# Mutating a nanobody against a glutathione S-transferase

The target was a glutathione S-transferase from Fistulifera solaris. Its binding site was built from helices, strands and loops, and presented aromatic and aliphatic patches among charged side chains.

Target sequence: MTVPKLTLTYFDIEGRGEPIRLCLALAGIPFEDERVAFSDWKEMKPKAPFGQLPYLKVDKEDGSEPVFRTQSLGILRGLAREYAPDLYLDVFAVEEAMGIVDDMMDRFIPSMYISMRPAQYGHPADVAQTEEGKKTIKAMRERFVNQDLPVYLKQLETLLARHDNKFLASTDKPSIADCYAVPSLRSFTRNYLDHIPGNCLDDHPLIVDYIKRFCALPEIQGRYTTGLY

Starting nanobody: QVQLQESGGGSVQAGGSLRLSCVASGSMFGFYEFDWYRQAPGKQRELVAGISPLGRAKYGDFVKGRFTISRDNAKNTVYLQMDSLKPEDTAVYYCAAYNVLDSDIDDEYWGHGTQVTVSS

In silico complex, binder last:
Amino acid sequence: MTVPKLTLTYFDIEGRGEPIRLCLALAGIPFEDERVAFSDWKEMKPKAPFGQLPYLKVDKEDGSEPVFRTQSLGILRGLAREYAPDLYLDVFAVEEAMGIVDDMMDRFIPSMYISMRPAQYGHPADVAQTEEGKKTIKAMRERFVNQDLPVYLKQLETLLARHDNKFLASTDKPSIADCYAVPSLRSFTRNYLDHIPGNCLDDHPLIVDYIKRFCALPEIQGRYTTGLY
Amino acid sequence: QVQLQESGGGSVQAGGSLRLSCVASGSMFGFYEFDWYRQAPGKQRELVAGISPLGRAKYGDFVKGRFTISRDNAKNTVYLQMDSLKPEDTAVYYCAAYNVLDSDIDDEYWGHGTQVTVSS
């Protein structure tokens, strides 16, 4: 198996890039982890594929032109299928777990994006600065934490129980489902958002233990210094 | 959408120190990259320092070694520690914020600035 030269370009944040970084780390695949500043991104954006981050440059170094891959979860799946098949063995189990994480994040994203793209959610541009808007954002985030999140945590716990509480799609080994789920869950524990308490997972010990187990893997250990790990 | 408020400016003699603070309101502090810029009268704004959501710092060439940027996500605050100040550092210092979770958003948020004056 010949692994091409890989360059992942993204901001210096976990965000959409972290599942890809975790996949490559678990597989022991070297890559250039290009972290761009926002100020550099404004100049780079017109030259980037679809004007978006992250993207992955794939260079076979055989005289052919490099290929650029986009869409973070497509990159994740593609890398696993092509270069790390042990992370994507039980496709049904992996895709079930990834779908549950997608559903969870879909419930979370509106409470986040109302501050970034208020017009798309029918709100004034200054919604995060008015008292009425702050109340709306608080209510959305509290609904997520108190009503939506527990539903998806229970579903993830069910998957862990099927696999002897080790990983989401396998008893013995991590998969790309874990590469997606762990940073998504950890994002709620880092105090990045008002009204999402950093301890919001603490009443779910199977999830807490799962995250710690993944983060203790030799390839991952020592990577994190904030949030649950 | 964030409102930024700088503080900590003032007058100091050359060789002295100041610590600037930038308090961010809004609700997404951990997803912002923050920069400090400065602008002296008659000059263009120039980058002083920047810090990513994960804490990686960058500095303008003229600043290396004298200034330190940091962030405290629990307090929604970014700091600029300014040591060994020179008269050339006299400027209005601005905090800027950029959301880096979504590469399609290019909005910039700026504070009103805080004056730093370094006398010889």
């Amino acid at each position: 198996m010949t692994v091409p030269k890989l360059t992942l370009t993204y901001f210096d944040i976990e965000g959409r890039g972290e599942p890809i970084r975790l996949c490559l780390a678990l597989a022991g695949i070297p890559f250039e982890d290009e972290r761009v500043a926002f100020s550099d991104w404004k100049e780079m954006k017109p030259k980037a594929p679809f004007g978006q981050l992250p993207y992955l440059k794939v260079d076979k170094e055989d005289g052919s032109e490099p290929v650029f891959r986009t869409q973070s979860l497509g990159i994740l799946r593609g890398l696993a299928r092509e270069y790390a098949p042990d992370l994507y063995l039980d496709v049904f189990a992996v895709e079930e777990a990834m779908g549950i994480v997608d559903d969870m994040m879909d419930r979370f994203i509106p409470s986040m994006y109302i501050s970034m793209r208020p017009a798309q959610y029918g709100h004034p541009a200054d919604v995060a600065q008015t008292e009425e808007g702050k109340k709306t954002i608080k209510a959305m985030r509290e609904r997520f934490v108190n009503q939506d999140l527990p539903v998806y945590l229970k579903q993830l716990e069910t998957l862990l129980a099927r696999h002897d509480n080790k990983f989401l799609a396998s008893t013995d080994k991590p998969s790309i489902a874990d590469c997606y789920a762990v940073p998504s869950l950890r994002s709620f524990t880092r105090n990045y958002l008002d009204h999402i308490p950093g301890n919001c997972l603490d009443d779910h010990p199977l999830i807490v233990d799962y995250i710690k187990r993944f983060c203790a893997l030799p390839e991952i250990q020592g990577r994190y210094t904030t949030g649950l790990y | 959408q964030v409102q930024l408020q700088e503080s900590g400016g003032g007058s100091v003699q050359a060789g002295g120190s100041l610590r600037l603070s930038c308090v961010a309101s809004g609700s997404m502090f951990g997803f912002y990259e923050f920069d400090w810029y400065r602008q002296a009268p008659g000059k263009q704004r120039e980058l002083v320092a920047g810090i990513s959501p994960l804490g990686r710092a960058k500095y303008g060439d003229f600043v290396k070694g004298r200034f330190t940027i940091s962030r405290d996500n629990a307090k929604n605050t970014v700091y600029l520690q300014m040591d060994s100040l020179k008269p050339e550092d006299t400027a209005v210092y601005y905090c800027a914020a950029y959301n880096v979770l979504d590469s399609d958003i290019d909005d910039e948020y700026w504070g009103h600035g805080t004056q730093v004056t370094v006398s010889s």

Numbering is sequential along each chain and follows no antibody scheme. In the starting model, the binder's CDR1 lay against target Y192 and L193, CDR2 covered target D12 and I13, and CDR3 stretched from target F38 to M116. All structures and binding effects here were computed, and only experiments could confirm them. Each mutant of the binder was compared with the parent, the best design up to that point.

1. M28→F + K58→N was predicted to be neutral for binding relative to the parent. The phenylalanine gave up target M112 and M116 but reached R141, while the shorter asparagine lost the lysine's hydrogen bond to target S39. These contacts appeared dispensable or replaceable, and the parent was kept.

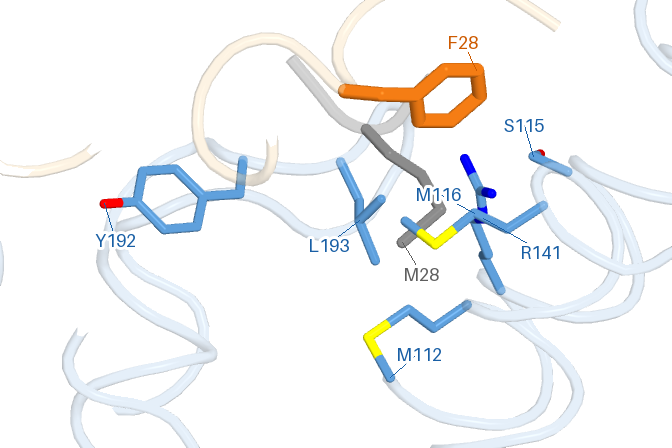
M28→F near target M112, M116, R141 and L193, with the old side chain gray, the new one orange and target residues blue. In every panel, a dashed line is a polar contact in that particular model; some don't hold up in repeat predictions, and the text doesn't count them.

2. In mutant G26→V + R56→I, predicted binding was diminished. Valine, like glycine, only grazed target D194, and isoleucine rested on target D12 as arginine had. Elsewhere, binder Q3 lost target Q129 and binder F31 lost target Y192. Those losses, or removing a positive charge beside an aspartate, may have been responsible.

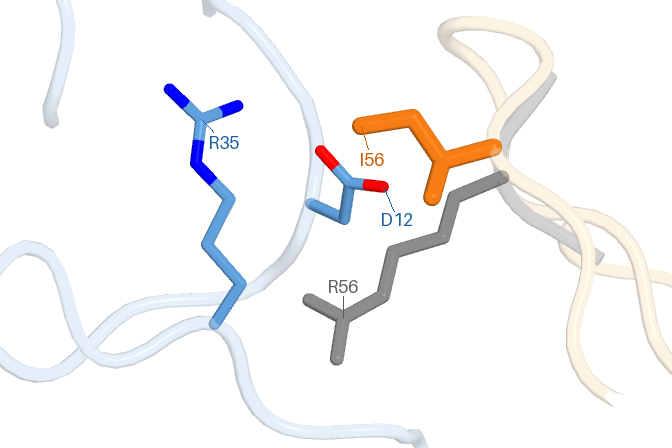
R56→I beside target D12 and R35.

3. The S27→H + D102→N variant was computed to perform on par with the parent, which was kept. Histidine traded hydrogen bonds to target S115 and R141 for one to D194. Asparagine lost the salt bridge to target R117 and the hydrogen bond to Y113, but bonded to Q120. The new polar contacts may have offset the losses.

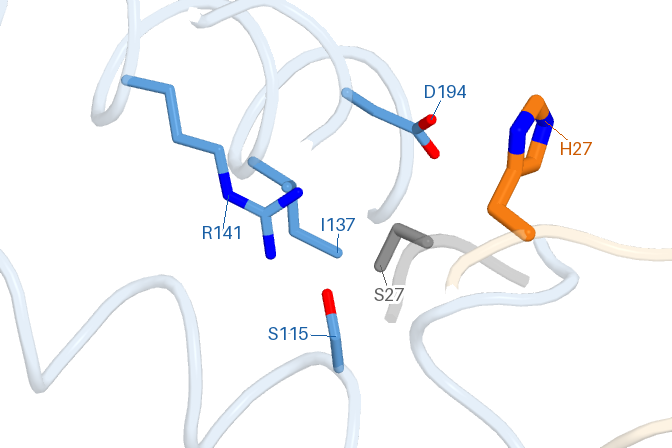
S27→H among target S115, R141 and D194.

4. With F31→Y + L101→F, the nanobody was predicted to bind more readily, and this mutant became the parent. Tyrosine kept target I13, Y192 and L193 and added M112. Phenylalanine lost a backbone hydrogen bond to target R16 but extended the leucine's packing from target M112 and M116 to I109 and Y113. Binder F29, G30 and P53 also gained backbone hydrogen bonds to target Y192. Fuller coverage of this hydrophobic surface probably helped, though neither mutation was tested alone.

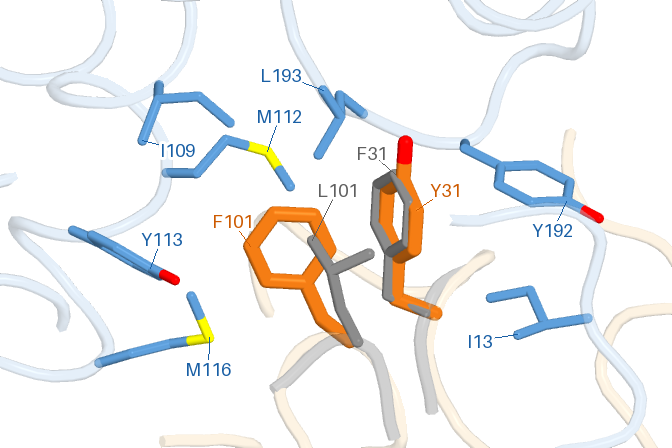
F31→Y and L101→F with target I13, M112, Y113, M116 and Y192.

5. Under N99→L + D106→S, the modelled affinity moved upward, and both mutations were carried into the new parent. The old residues had scarcely reached the target. Leucine now lay against target M116, a suitably nonpolar partner, and serine formed a hydrogen bond to the backbone of target F38. Binder E33 also gained hydrogen bonds to target S39. Either mutation could have supplied the benefit.

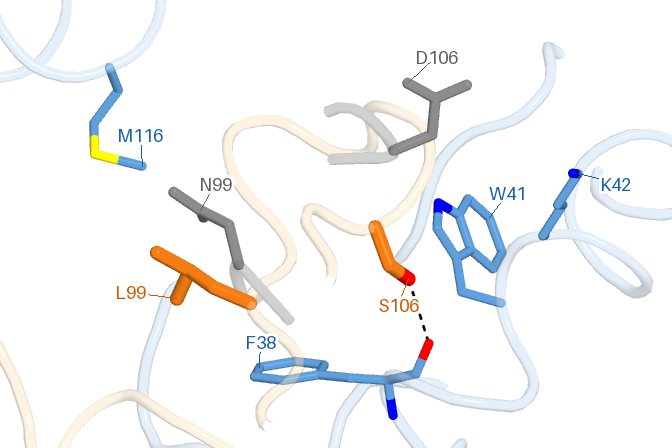
N99→L and D106→S with target F38, W41, K42 and M116.

6. R56→Q + D104→Y was predicted to be strongly detrimental to binding. In the current parent, binder R56 formed a salt bridge with target D12, and binder D104 formed another with target R117. Glutamine offered only a backbone hydrogen bond to the aspartate, and tyrosine merely leaned on the arginine. Losing both charge pairs was a plausible cause.

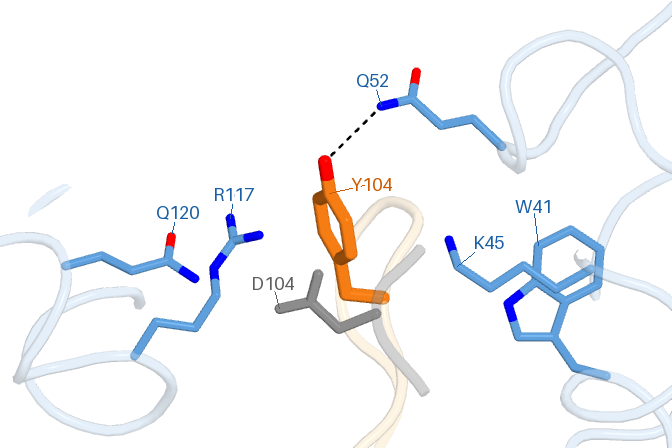
D104→Y near target W41, K45, Q52 and R117.

7. Mutant M28→W + F101→Y showed diminished computed binding. Tryptophan added contacts with target M112 and R141, but the backbone hydrogen bond to target Y192 disappeared. Tyrosine touched the same residues as phenylalanine. The bulky indole may have displaced CDR1, or the added hydroxyl may have suited its largely nonpolar surroundings poorly.

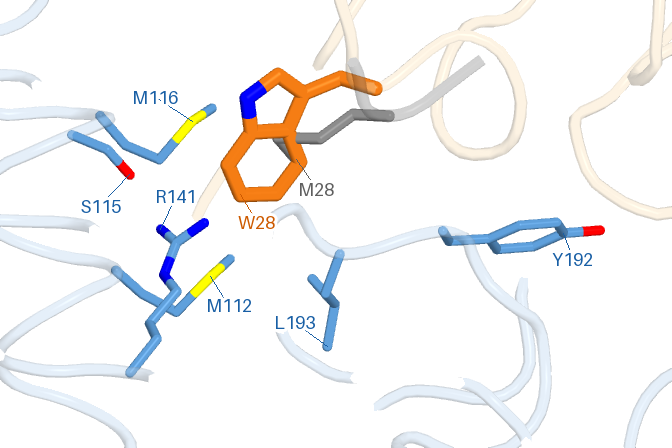
M28→W among target M112, M116, R141 and Y192.

8. The Y31→D + Y98→M variant was predicted to perform far worse than the parent. Aspartate still touched target Y192 but no longer L193, while methionine retained the tyrosine's partners, target F38 and S39. Binder M28 also lost target L193. A charge against a hydrophobic patch may have been costly, as may the loss of the aromatic ring beside target F38.

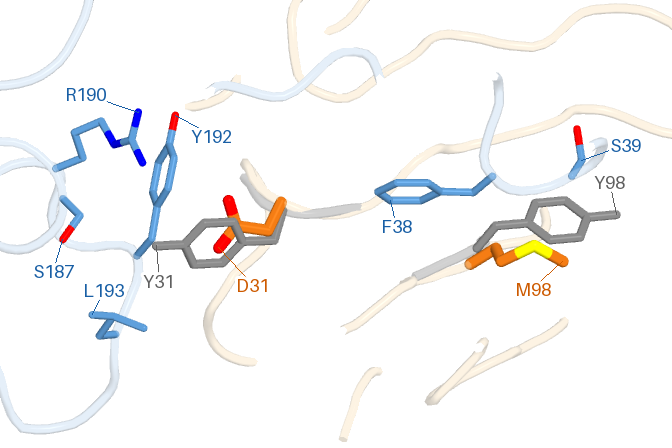
Y31→D and Y98→M with target F38, S39, Y192 and L193.

9. Carrying Y31→I + S103→G, the nanobody was expected to bind about as before, and the parent stayed. Glycine lost contact with target Q52 and L53 but kept the backbone hydrogen bonds to target W41 and K45, which need no side chain. Isoleucine touched only target Y192, as aspartate had, suggesting that lost packing at binder position 31 did not by itself explain mutant 8.

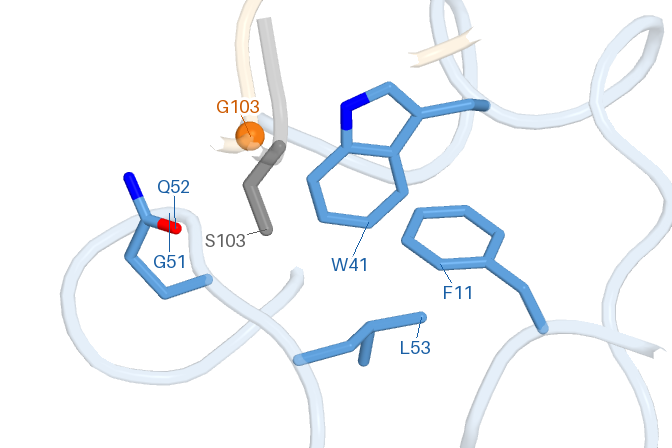
S103→G near target F11, W41, Q52 and L53.

10. Under E33→G + S52→F, the predicted affinity fell sharply. Glycine abolished the glutamate's hydrogen bonds to target F38 and S39. Phenylalanine pressed against target D12 and A37 but could not replace the serine's hydrogen bond to D12. The binder shifted on the target, perhaps because it lost polar anchors, gained bulk, or both.

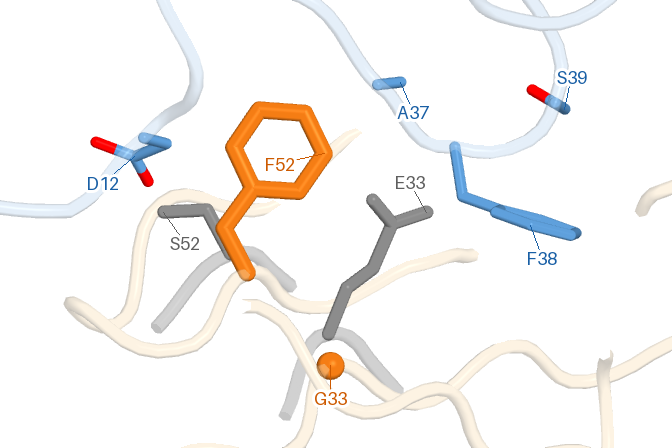
E33→G and S52→F with target D12, A37, F38 and S39.

11. R56→K + Y98→A was computed to be detrimental to binding. Lysine remained against target D12 and bonded to the backbone of target R35, but lacked the salt bridge despite its charge. Alanine kept target F38 and lost S39. The arginine's geometry or the tyrosine's broad surface may therefore have mattered.

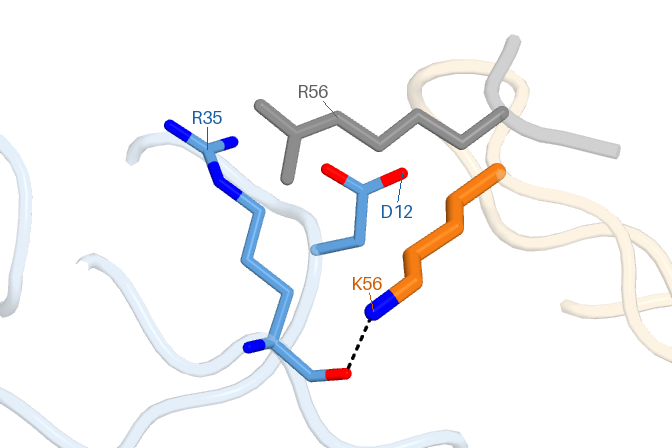
R56→K beside target D12 and R35.

12. In mutant P53→I + L54→W, modelled binding was greatly diminished. Isoleucine lost the proline's contact with target F38, and tryptophan left target I13, although it bonded to the backbone of D12. The binder shifted, and some CDR1 contacts were lost. This CDR2 turn probably depended on proline's rigidity, a modestly sized neighbour, or both.

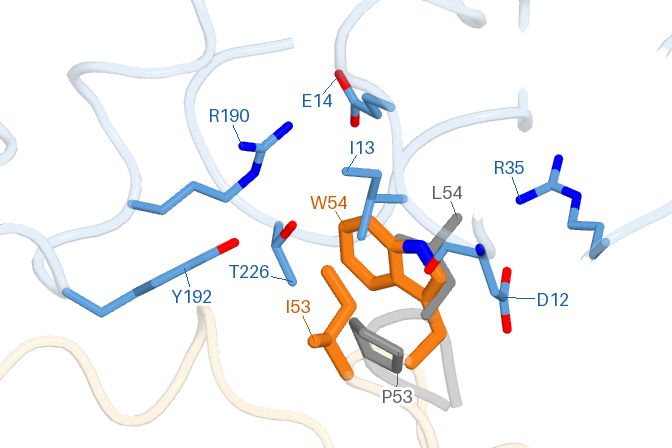
P53→I and L54→W near target D12, I13, E14 and Y192.

13. The P53→S + F101→R variant performed worse than the parent in the prediction. Proline had sat against target I13 and F38, whereas serine made only glancing contacts. Arginine gained hydrogen bonds to target M116 and R117 but abandoned M112 and Y113. Reduced hydrophobic packing at either position could account for the decline.

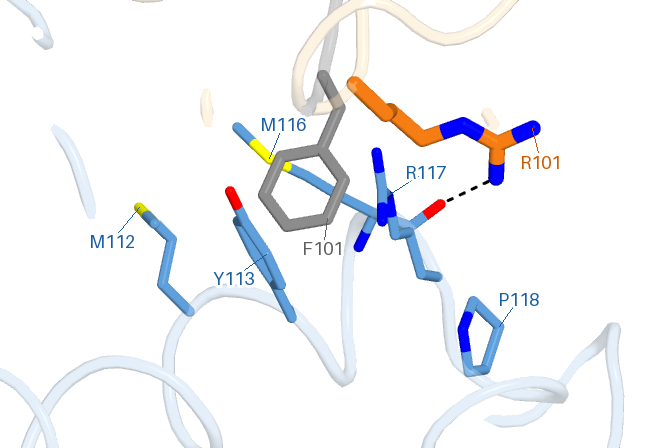
F101→R among target M112, Y113, M116 and R117.

14. With L54→Y + V100→F, the nanobody was predicted to bind much less readily. Tyrosine reached beyond target D12 and I13 to E14 and R35, and phenylalanine kept the valine's partners, target F11, F38 and W41. However, binder S103 lost hydrogen bonds to target W41 and L53. Despite the added contacts, the larger rings may have prevented the loops from seating.

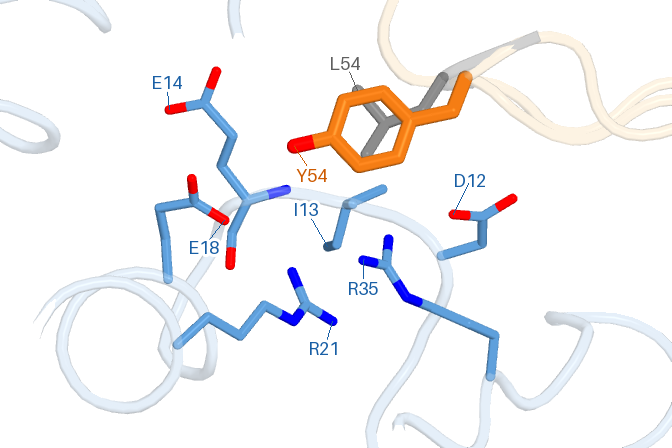
L54→Y near target D12, I13, E14 and R35.

15. Under L54→T + F101→V, the computed affinity hardly moved, and the parent was retained. Threonine exchanged contact with target I13 for a hydrogen bond to D12. Valine held target Y113, M116 and R117 but lost M112, which binder Y31 now covered, possibly in compensation.

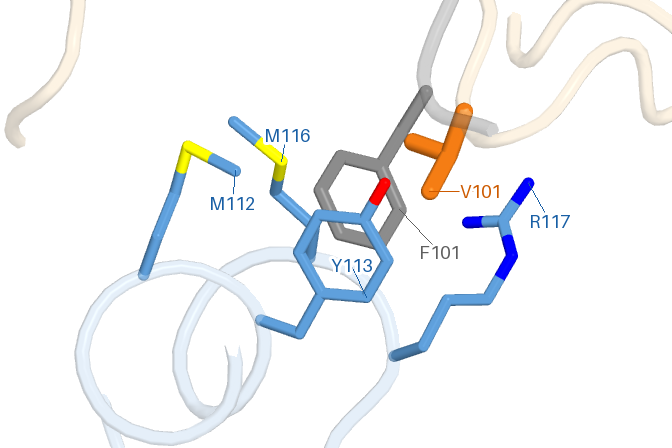
F101→V with target M112, Y113, M116 and R117.

16. S52→D + F101→H was predicted to be severely detrimental to binding. The mutant could not be placed reliably on the target, so no new contacts could explain the result. Aspartate may have been repelled by target D12, the serine's hydrogen-bond partner, and histidine may have been too polar for the patch around target M112 and M116.

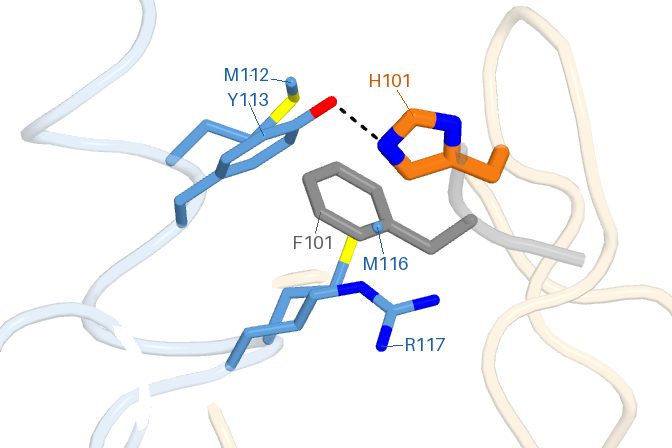
F101→H with target M112, Y113, M116 and R117.

The best design overall was mutant 5, which carried F31→Y + N99→L + L101→F + D106→S. It was predicted to bind far better than the starting nanobody, and its interface was modelled with confidence.

Final nanobody: QVQLQESGGGSVQAGGSLRLSCVASGSMFGYYEFDWYRQAPGKQRELVAGISPLGRAKYGDFVKGRFTISRDNAKNTVYLQMDSLKPEDTAVYYCAAYLVFDSDISDEYWGHGTQVTVSS

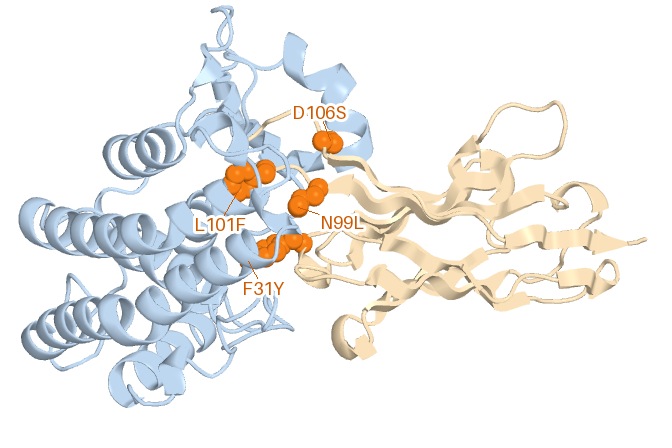
The final complex, with the target pale blue, the binder pale orange and the side chains that differ from the start as orange spheres.

Because mutations came in pairs, preferences at single positions remained inferences. The predictions favored nonpolar coverage of target M112, Y113 and M116, supplied by binder L99 and F101. Valine was tolerated at binder position 101, whereas tyrosine, arginine and histidine appeared only in poorer mutants. Against target Y192 and L193, the predictions favored an aromatic or aliphatic residue at binder position 31, alongside M28. Around target F38, they favored packing by binder Y98 and V100, with hydrogen bonds from binder E33 and S106.

At the charged parts of the site, the predictions favored binder S52 and R56 facing target D12, and binder D104 facing target R117. In CDR2, they favored keeping P53 next to a moderately sized residue such as leucine or threonine, while binder position 103 seemed to act mainly through its backbone. The changes to avoid were large rings at binder positions 52, 54 and 100, acidic residues at 31 and 52, and removal of the salt bridges made by binder R56 and D104.